Designing an antibody Fv against molybdopterin synthase sulfur carrier subunit

The target, molybdopterin synthase sulfur carrier subunit from Paracoccaceae: MVEINLWSGLRRLAGDQVVIPVTGSTVRAILDALVAAHPALAPVIKAGVSVSVNGEIVTDLNAPVAETDEVYLIQRIKGG

The starting Fv (heavy chain H: and light chain L:, each numbered sequentially; target residues take no prefix): VH: EVQLLESGGDLIQPGGSLRLSCAASGVAISRVYMSWVRQAPGKGLEWVSIIESDGTTYYADSVKGRFTISRDNSKNTLYLQMHSLRAEDTAVYYCARDYYFLGMRVWGKGTTVTVSS VL: DIVMTQSPSFLSASVGDRVTITCRASQGISDFLAWYQQKPGKAPKLLIQADYRLMSGVPSRFSGSGSGTEFTLTISSLQPEDFATYYCQQVLEYPLTFGQGTKVEIK

The predicted pose of the binder on its target:
């Protein structure tokens, strides 16, 4: 499973979990699985969170994700 | 394992120019954020500049217009080009692998720049 | 610019003491704050990333807390290897400003 690390501000929308394991091999698939498990995250994700994979902000929803990758779901931050 | 090694620090007169290098291994610098941080003798840390994975750059006001951060992805090397150097630019300069929103996880050993007349 | 102010600037303590270092931001930064340790002649080392997680190899006696404008680094039982200078850094927006540092030394 891919471990999605939640930014501290998102954890209350996911039962105060810090890390959520999901099944998926692309950014799209892991986000879909995350929302399926924790529907309260759907509006925040739609409103503009960012996905970081191994320290890189990834905008391509079809980008591959391995089970060993470090994945963060974070609030989108413009330039700072 | 990510490793960073800075070089190019030197003694230079005010108004001079100098280019610092940071050789990286264990990570492709084109995929991550990279920062320069400096520390004047006996002083604290001062963030200097960042280059984001997409190539966008930002600078501290104290160096804006005088310093340029850049990289050569084929050599996996980060640069800091410094112009119009001043005494207050005297510091140890560190490069760092920046997880911007989380912190700077990997630091080089630093290279010393001394600006003195 | 977001100004980060640490207190105290200097702290004298004994092995085994509970040590608390405070960092205050000039405006709200939510949870976007990291903590670093620096020993003399060495590069800084990230201790606690902005999501409050300890970096690998950092002892559990270190912890971070706070939100908004007030943040605390706690060392629950000071050890000889913990005598160093500690910095906070806001990571919300550029410039990514550091606090001025807190030097912890042997009483």
């Amino acid at each position: 499973m891919v471990e999605i690390n939640l930014w501290s501000g998102l954890r209350r929308l996911a039962g105060d979990q810090v890390v959520i394991p999901v099944t998926g091999s692309t950014v799209r698939a892991i986000l879909d699985a995350l929302v399926a498990a924790h529907p309260a995250l759907a509006p925040v994700i739609k409103a503009g969170v960012s996905v970081s994979v191994n320290g890189e902000i990834v905008t391509d929803l079809n980008a591959p994700v391995a089970e060993t990758d470090e994945v963060y779901l974070i609030q989108r931050i413009k330039g700072g | 394992e990510v490793q960073l090694l800075e070089s190019g620090g030197d003694l230079i007169q005010p108004g001079g120019s100098l280019r610092l290098s940071c050789a990286a291994s264990g990570v492709a610098i084109s995929r991550v954020y990279m920062s320069w941080v400096r520390q004047a003798p006996g002083k604290g840390l001062e963030w200097v500049s960042i280059i984001e994975s997409d190539g966008t750059t930002y600078y501290a006001d104290s160096v804006k217009g005088r310093f340029t951060i850049s990289r050569d992805n084929s050599k996996n090397t980060l640069y800091l080009q410094m112009h119009s150097l001043r005494a207050e630019d005297t510091a140890v300069y560190y490069c760092a692998r920046d997880y911007y929103f989380l912190g700077m996880r990997v630091w080089g050993k630093g290279t010393t720049v001394t600006v003195s007349s | 610019d977001i100004v980060m102010t640490q207190s105290p600037s200097f702290l004298s303590a004994s092995v085994g003491d509970r040590v608390t270092i405070t960092c205050r931001a000039s405006q709200g930064i939510s949870d976007f704050l990291a903590w670093y340790q620096q020993k003399p002649g060495k590069a800084p080392k990230l201790l606690i990333q902005a999501d409050y997680r300890l970096m690998s190899g950092v002892p559990s006696r270190f912890s971070g807390s706070g939100s908004g404008t007030e943040f605390t680094l706690t060392i629950s039982s000071l050890q000889p290897e913990d005598f160093a200078t500690y910095y906070c850094q806001q990571v919300l927006e550029y410039p990514l400003t550091f606090g001025q540092g807190t030097k912890v030394e042997i009483k």

All structures and effects here come from comparing computed models, not from measurement.

Problem. The first trial makes the substitution L:R53->F. Does predicted binding go down?

Solution. Yes, it goes down, and the starting design remains the current lead. L:R53 in CDR-L2 lies near the like-charged R11, but it also hydrogen-bonds to N5 and packs against it. The variant has no reliable placement. Phenylalanine cannot make that hydrogen bond, which may matter more than relieving the repulsion.

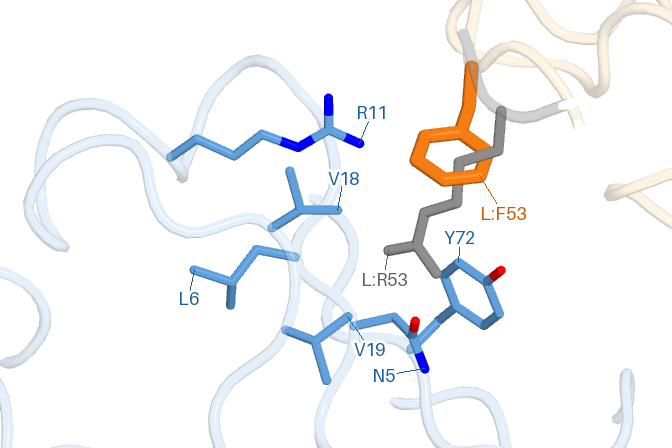
L:R53->F near N5, R11 and Y72, with the old side chain gray, the new one orange and target residues blue. In every panel, a dashed line is a polar contact in that particular model; some don't hold up in repeat predictions, and the text doesn't count them.

Problem. Is modelled complex formation favoured or disfavoured by H:R97->S with L:D31->E?

Solution. Disfavoured, so neither is kept. H:R97 in CDR-H3 only grazes N54 and G55, while L:D31 in CDR-L1 hydrogen-bonds to S8 and rests against it. The new pose is uncertain. A longer acid might overshoot S8, or serine might leave the heavy loop less supported.

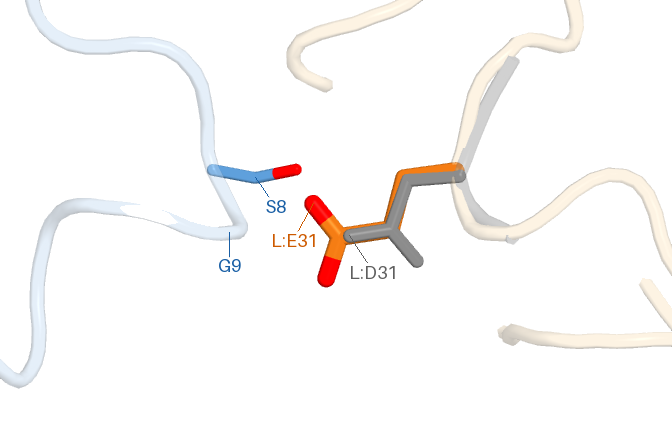
L:D31->E beside S8 and G9, with the variant overlaid on the earlier pose.

Problem. With H:Y99->L and L:Q49->W, is the Fv predicted to hold the target as well as before?

Solution. No, it holds on less well in the prediction, and both are dropped. H:Y99 in CDR-H3 packs on G55, and the framework residue L:Q49 hydrogen-bonds to Y72. No dependable complex emerges. A flat ring may suit the exposed backbone of a glycine better than leucine does, and tryptophan may crowd Y72.

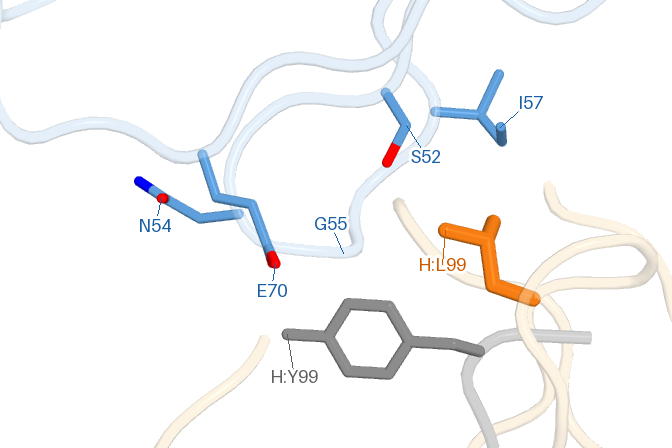
H:Y99->L with N54, G55 and E70 nearby.

Problem. How does H:F101->L with L:Q49->W stack up against the current lead on predicted binding?

Solution. Behind it, so the lead stays. H:F101 in CDR-H3 merely brushes W7 and I77, and the variant cannot be placed with confidence. Tryptophan in place of the Y72-bonding glutamine is common to both setbacks, which casts suspicion on it without isolating it.

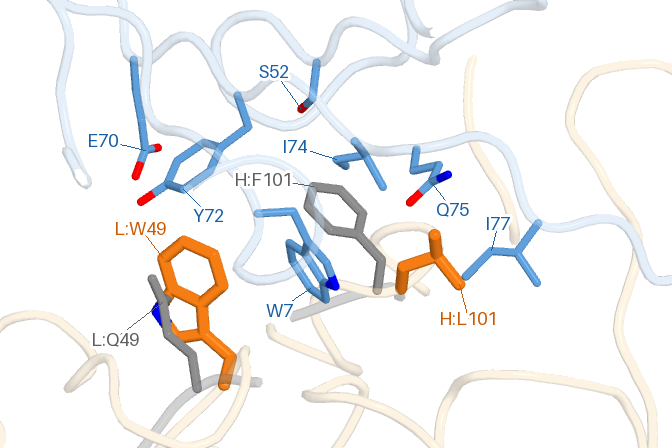
H:F101->L and L:Q49->W among W7, Y72, I74 and I77.

Problem. After H:Y100->H, H:F101->L and L:D31->L, does predicted binding fall?

Solution. No, it rises sharply, and all three enter the current lead. Where H:Y100 had no steady contact, H:H100 packs on I57 and makes a backbone-to-backbone hydrogen bond with G55. H:L101 now packs on I57, I74 and R76, and L:L31 trades the aspartate's contacts with S8 for packing on W7.

Elsewhere, H:S53 meets E56, H:L102 reaches I74 and L:D51 bonds to the S8 backbone, while L:Y52 leaves S8. The leucines plausibly suit the greasy surface around W7 and I74, though no single substitution can take the credit.

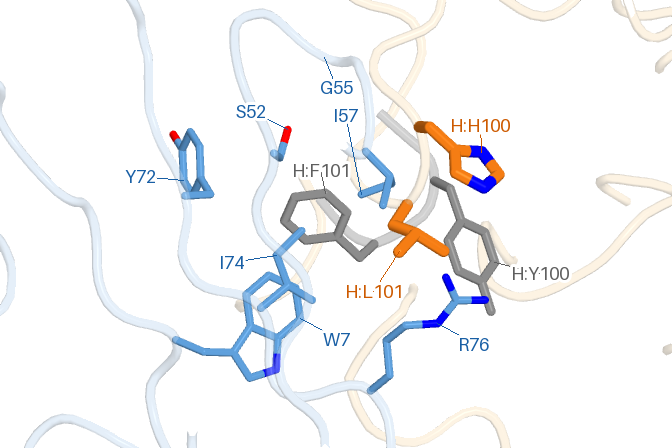
H:F101->L and H:Y100->H with G55, I57, I74 and R76.

Problem. Do H:Y99->F, L:F32->Y and L:Y52->N together favour or disfavour the modelled complex?

Solution. They strongly disfavour it and are set aside. In the lead, H:Y99 packs on N54 and G55, L:Y52 in CDR-L2 has no steady partner, and L:F32 in CDR-L1 lies against W7, I74 and R76. The variant's placement is doubtful. An added hydroxyl at L:32 could be hard to fit into that largely nonpolar contact.

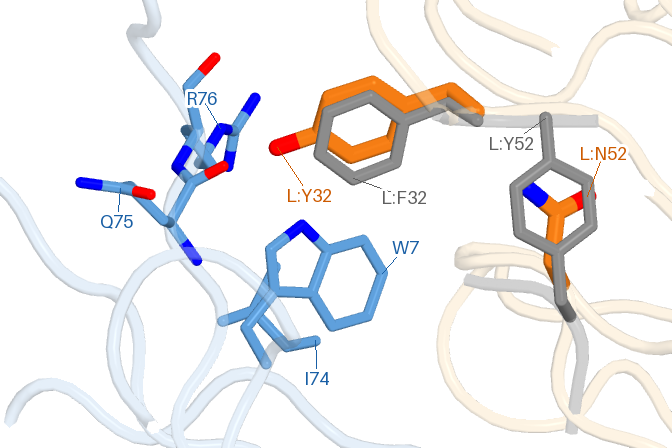
L:F32->Y and L:Y52->N overlaid on the earlier pose, with W7, I74 and R76.

Problem. Is a variant with H:R105->K and L:D51->S expected to keep its grip on the target?

Solution. No, its predicted grip is much weaker, and the lead is unchanged. H:R105 in CDR-H3 forms a salt bridge with E70. L:D51 in CDR-L2 forms one with R11, hydrogen-bonds to S8 and its backbone, and packs on W7 and S8. No convincing pose remains. Serine gives up the charge that pairs with R11, and lysine lacks arginine's reach and broad bonding group, so either could contribute.

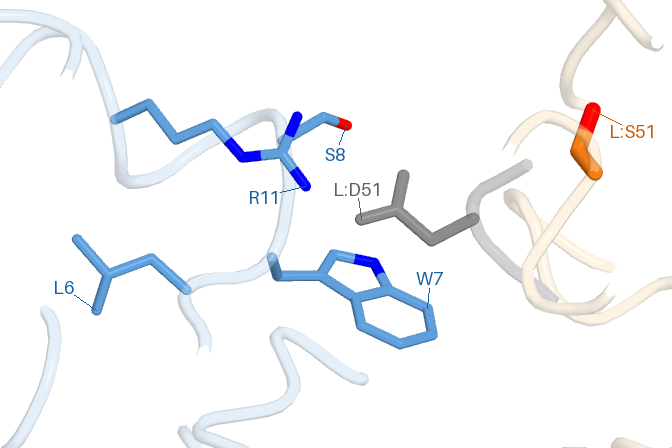
L:D51->S near W7, S8 and R11, overlaid on the earlier pose.

Problem. Where does H:E52->Y stand against the current lead on predicted binding?

Solution. Ahead of it, and it is carried forward. Neither residue at this CDR-H2 position touches the target steadily. H:Y99 gains a hydrogen bond to E70 while H:L101 loses its packing on I57, so the effect seems indirect and the contacts do not really explain it.

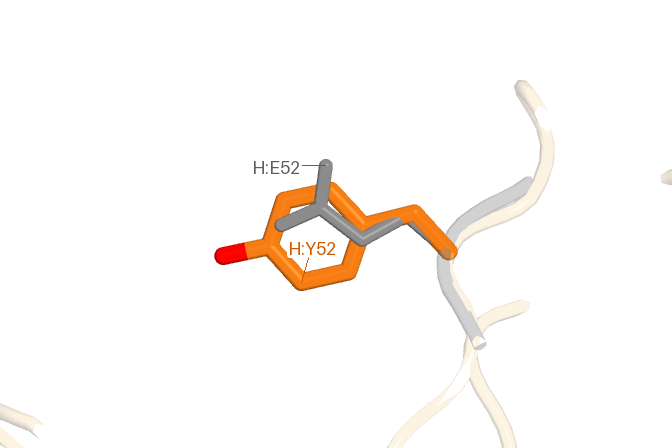
H:E52->Y, with no target residue close enough to draw.

Problem. Does predicted binding drop after H:R31->Y and H:L101->V?

Solution. Yes, steeply, and neither is kept. H:R31 in CDR-H1, which began in a salt bridge with E56, now hardly touches it, whereas H:L101 packs on I74 and R76. The variant finds no trustworthy fit. Valine may be too short to reach those residues, though losing a positive charge near E56 could also matter.

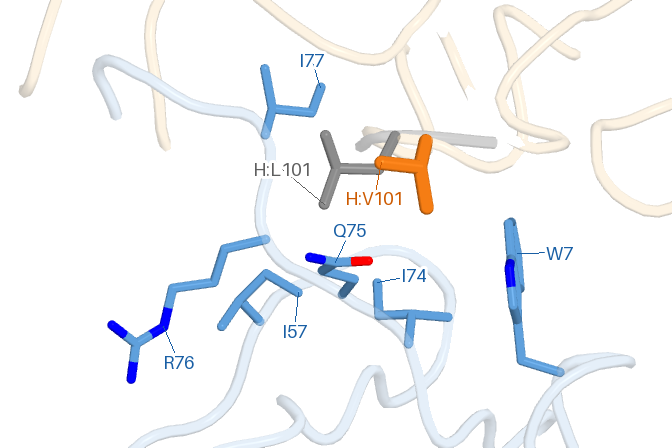
H:L101->V with I57, I74 and R76 nearby.

Problem. Is the computed complex favoured or disfavoured by H:R31->Q, H:Y99->L and H:R105->E?

Solution. Heavily disfavoured, so the lead stands. Although H:R31 only skims E56, H:Y99 packs on N54 and G55 and bonds to E70, and H:R105 pairs with E70 and hydrogen-bonds to Y72. The resulting pose is unreliable. Glutamate would put like charges together at E70, a likely cost, but the ring at H:99 is lost too.

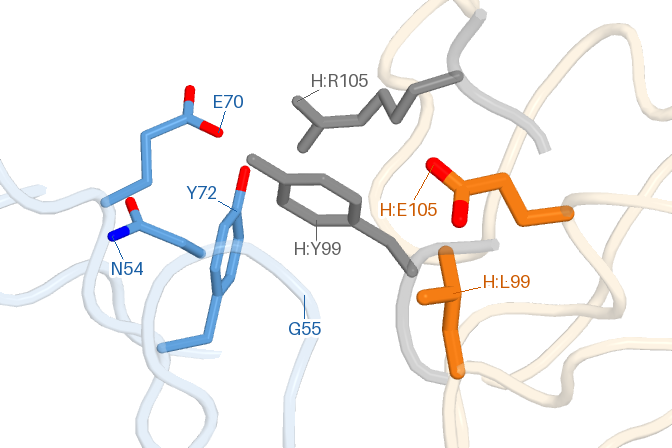
H:Y99->L and H:R105->E with N54, G55, E70 and Y72.

Problem. With H:Y99->F and L:Y52->N, does the modelled Fv hold on as well as before?

Solution. Yes, and even better in the model, so both join the current lead. H:F99 keeps the packing on N54 and G55 and lies against E70 instead of hydrogen-bonding to it, so the hydroxyl appears dispensable. L:N52, like the tyrosine, makes no steady contact. This pair fared badly alongside L:F32->Y, which points to that substitution as the earlier problem, although the lead has since gained H:Y52.

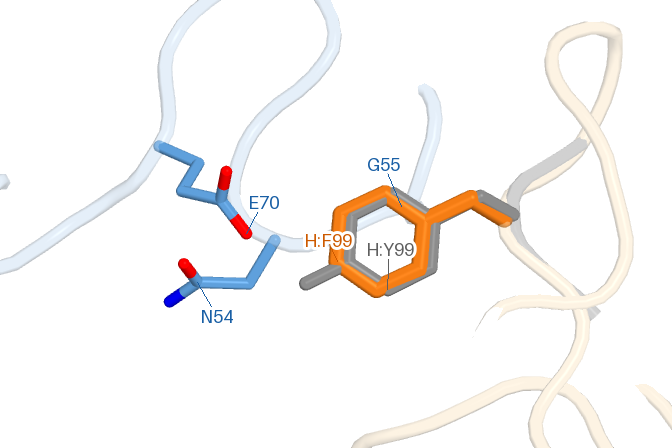
H:Y99->F beside N54, G55 and E70.

Problem. How does H:F99->Y with L:A50->P compare with the current lead on predicted binding?

Solution. It falls behind, and both are dropped. The restored tyrosine packs on N54 and G55 but not E70, and proline in CDR-L2 just grazes W7, as alanine did. L:R53 gains packing on Y72, but H:H100 loses its G55 bond and I57 contact, and H:L101 leaves R76. This loosening of CDR-H3 may account for the decline, whichever substitution causes it.

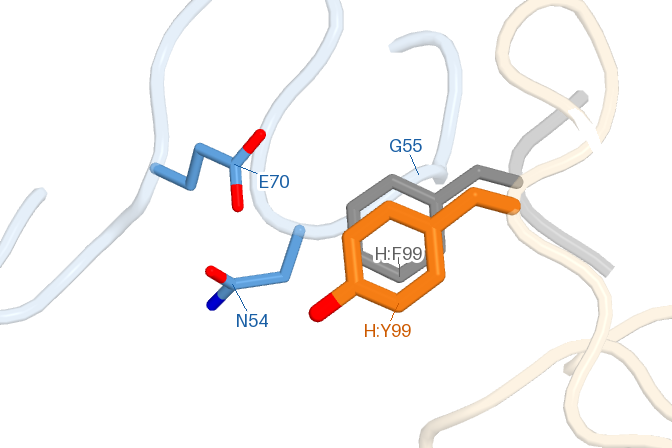
H:F99->Y beside N54, G55 and E70.

Problem. Do H:S53->R, H:L101->W and H:L102->H lower predicted binding?

Solution. Yes, by a wide margin, and none is kept. H:S53 in CDR-H2 hydrogen-bonds to E56, H:L101 packs on R76, and H:L102 in CDR-H3 nestles against W7, Y72 and I74. The model cannot settle the variant on the target. Histidine is probably too polar for that patch, and the two bulkier replacements may not fit.

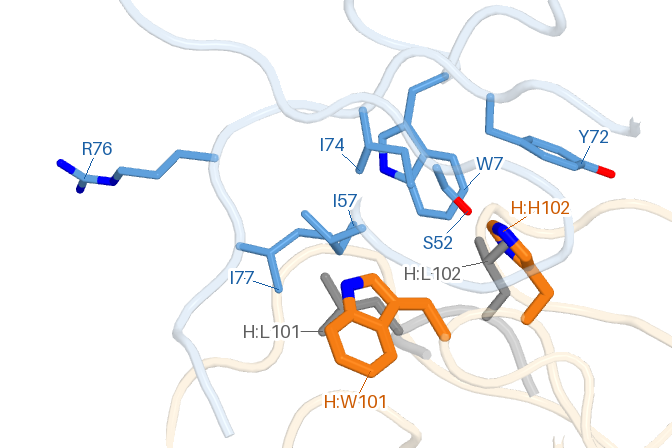
H:L102->H and H:L101->W among W7, Y72, I74 and R76.

Problem. Does H:S53->P favour or disfavour formation of the predicted complex?

Solution. It disfavours it, so serine stays. Proline packs on E56 but cannot donate the hydrogen bond that serine did, and new packing of H:Y33 on G55 does not appear to compensate. With only one substitution, the cost belongs to this position, through the lost bond or perhaps a stiffer loop.

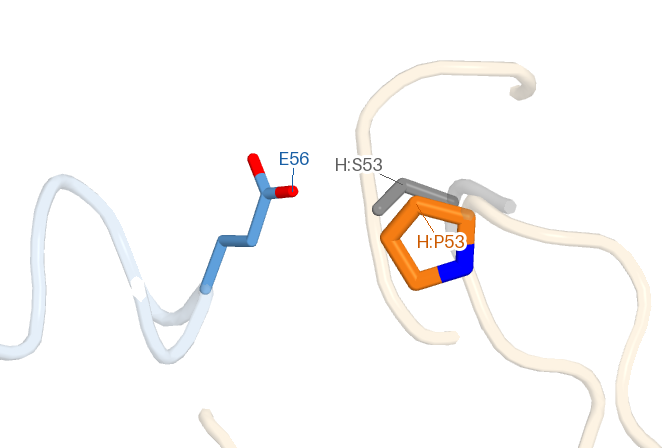
H:S53->P next to E56.

Problem. Is the Fv with H:D98->H and L:Q49->L expected to hold the target as well as the current lead does?

Solution. No, its predicted hold is far poorer, and both are discarded. H:D98 in CDR-H3 makes only glancing contact with G55, while L:Q49 packs on Y72 and hydrogen-bonds to it. The variant's position is unresolved. Leucine cannot make that bond, though replacing the aspartate might also reshape the heavy loop.

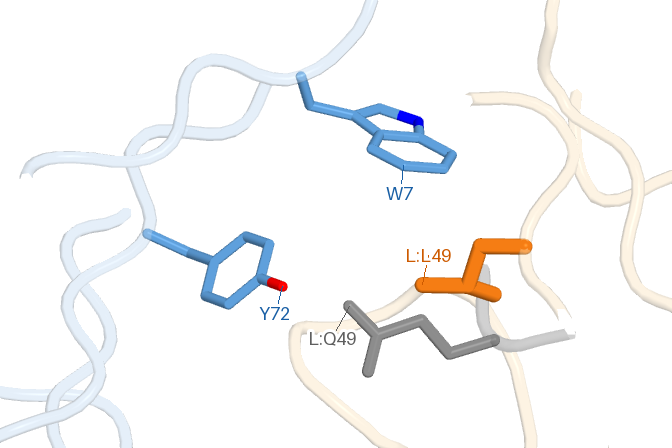
L:Q49->L near W7 and Y72.

The best design overall carries H:E52->Y, H:Y99->F, H:Y100->H, H:F101->L, L:D31->L and L:Y52->N. It is predicted to bind far better than the start, with a confidently modelled interface.

Its sequence: VH: EVQLLESGGDLIQPGGSLRLSCAASGVAISRVYMSWVRQAPGKGLEWVSIIYSDGTTYYADSVKGRFTISRDNSKNTLYLQMHSLRAEDTAVYYCARDFHLLGMRVWGKGTTVTVSS VL: DIVMTQSPSFLSASVGDRVTITCRASQGISLFLAWYQQKPGKAPKLLIQADNRLMSGVPSRFSGSGSGTEFTLTISSLQPEDFATYYCQQVLEYPLTFGQGTKVEIK

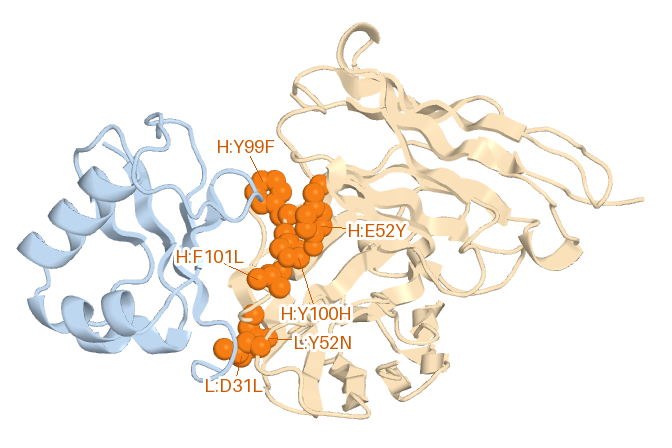
The whole final complex, with the target pale blue, the binder pale orange and side chains that differ from the start as orange spheres.

The predictions favour nonpolar side chains over the surface formed by W7, Y72, I74 and the stem of R76: leucines at H:101, H:102 and L:31, and phenylalanine at L:32. Along N54 to I57, they favour phenylalanine at H:99, histidine at H:100 with its backbone bonded to G55, and a small hydrogen-bond donor at H:53 facing E56. Tyrosine at H:52 helps without steady contact.

Around this core, the preferred designs keep their polar partners: H:R105 for E70 and Y72, L:D51 for R11 and S8, L:Q49 for Y72, L:R53 for N5 and H:R97 for the N54 backbone. The clearest things to avoid are L:R53->F and H:S53->P, each tested alone and each giving up a hydrogen bond. Combined substitutions suggest, less firmly, avoiding changes to the two salt bridges, hydrophobic replacements at L:49, leucine at H:99, valine or tryptophan at H:101, and added polarity at L:32 or H:102.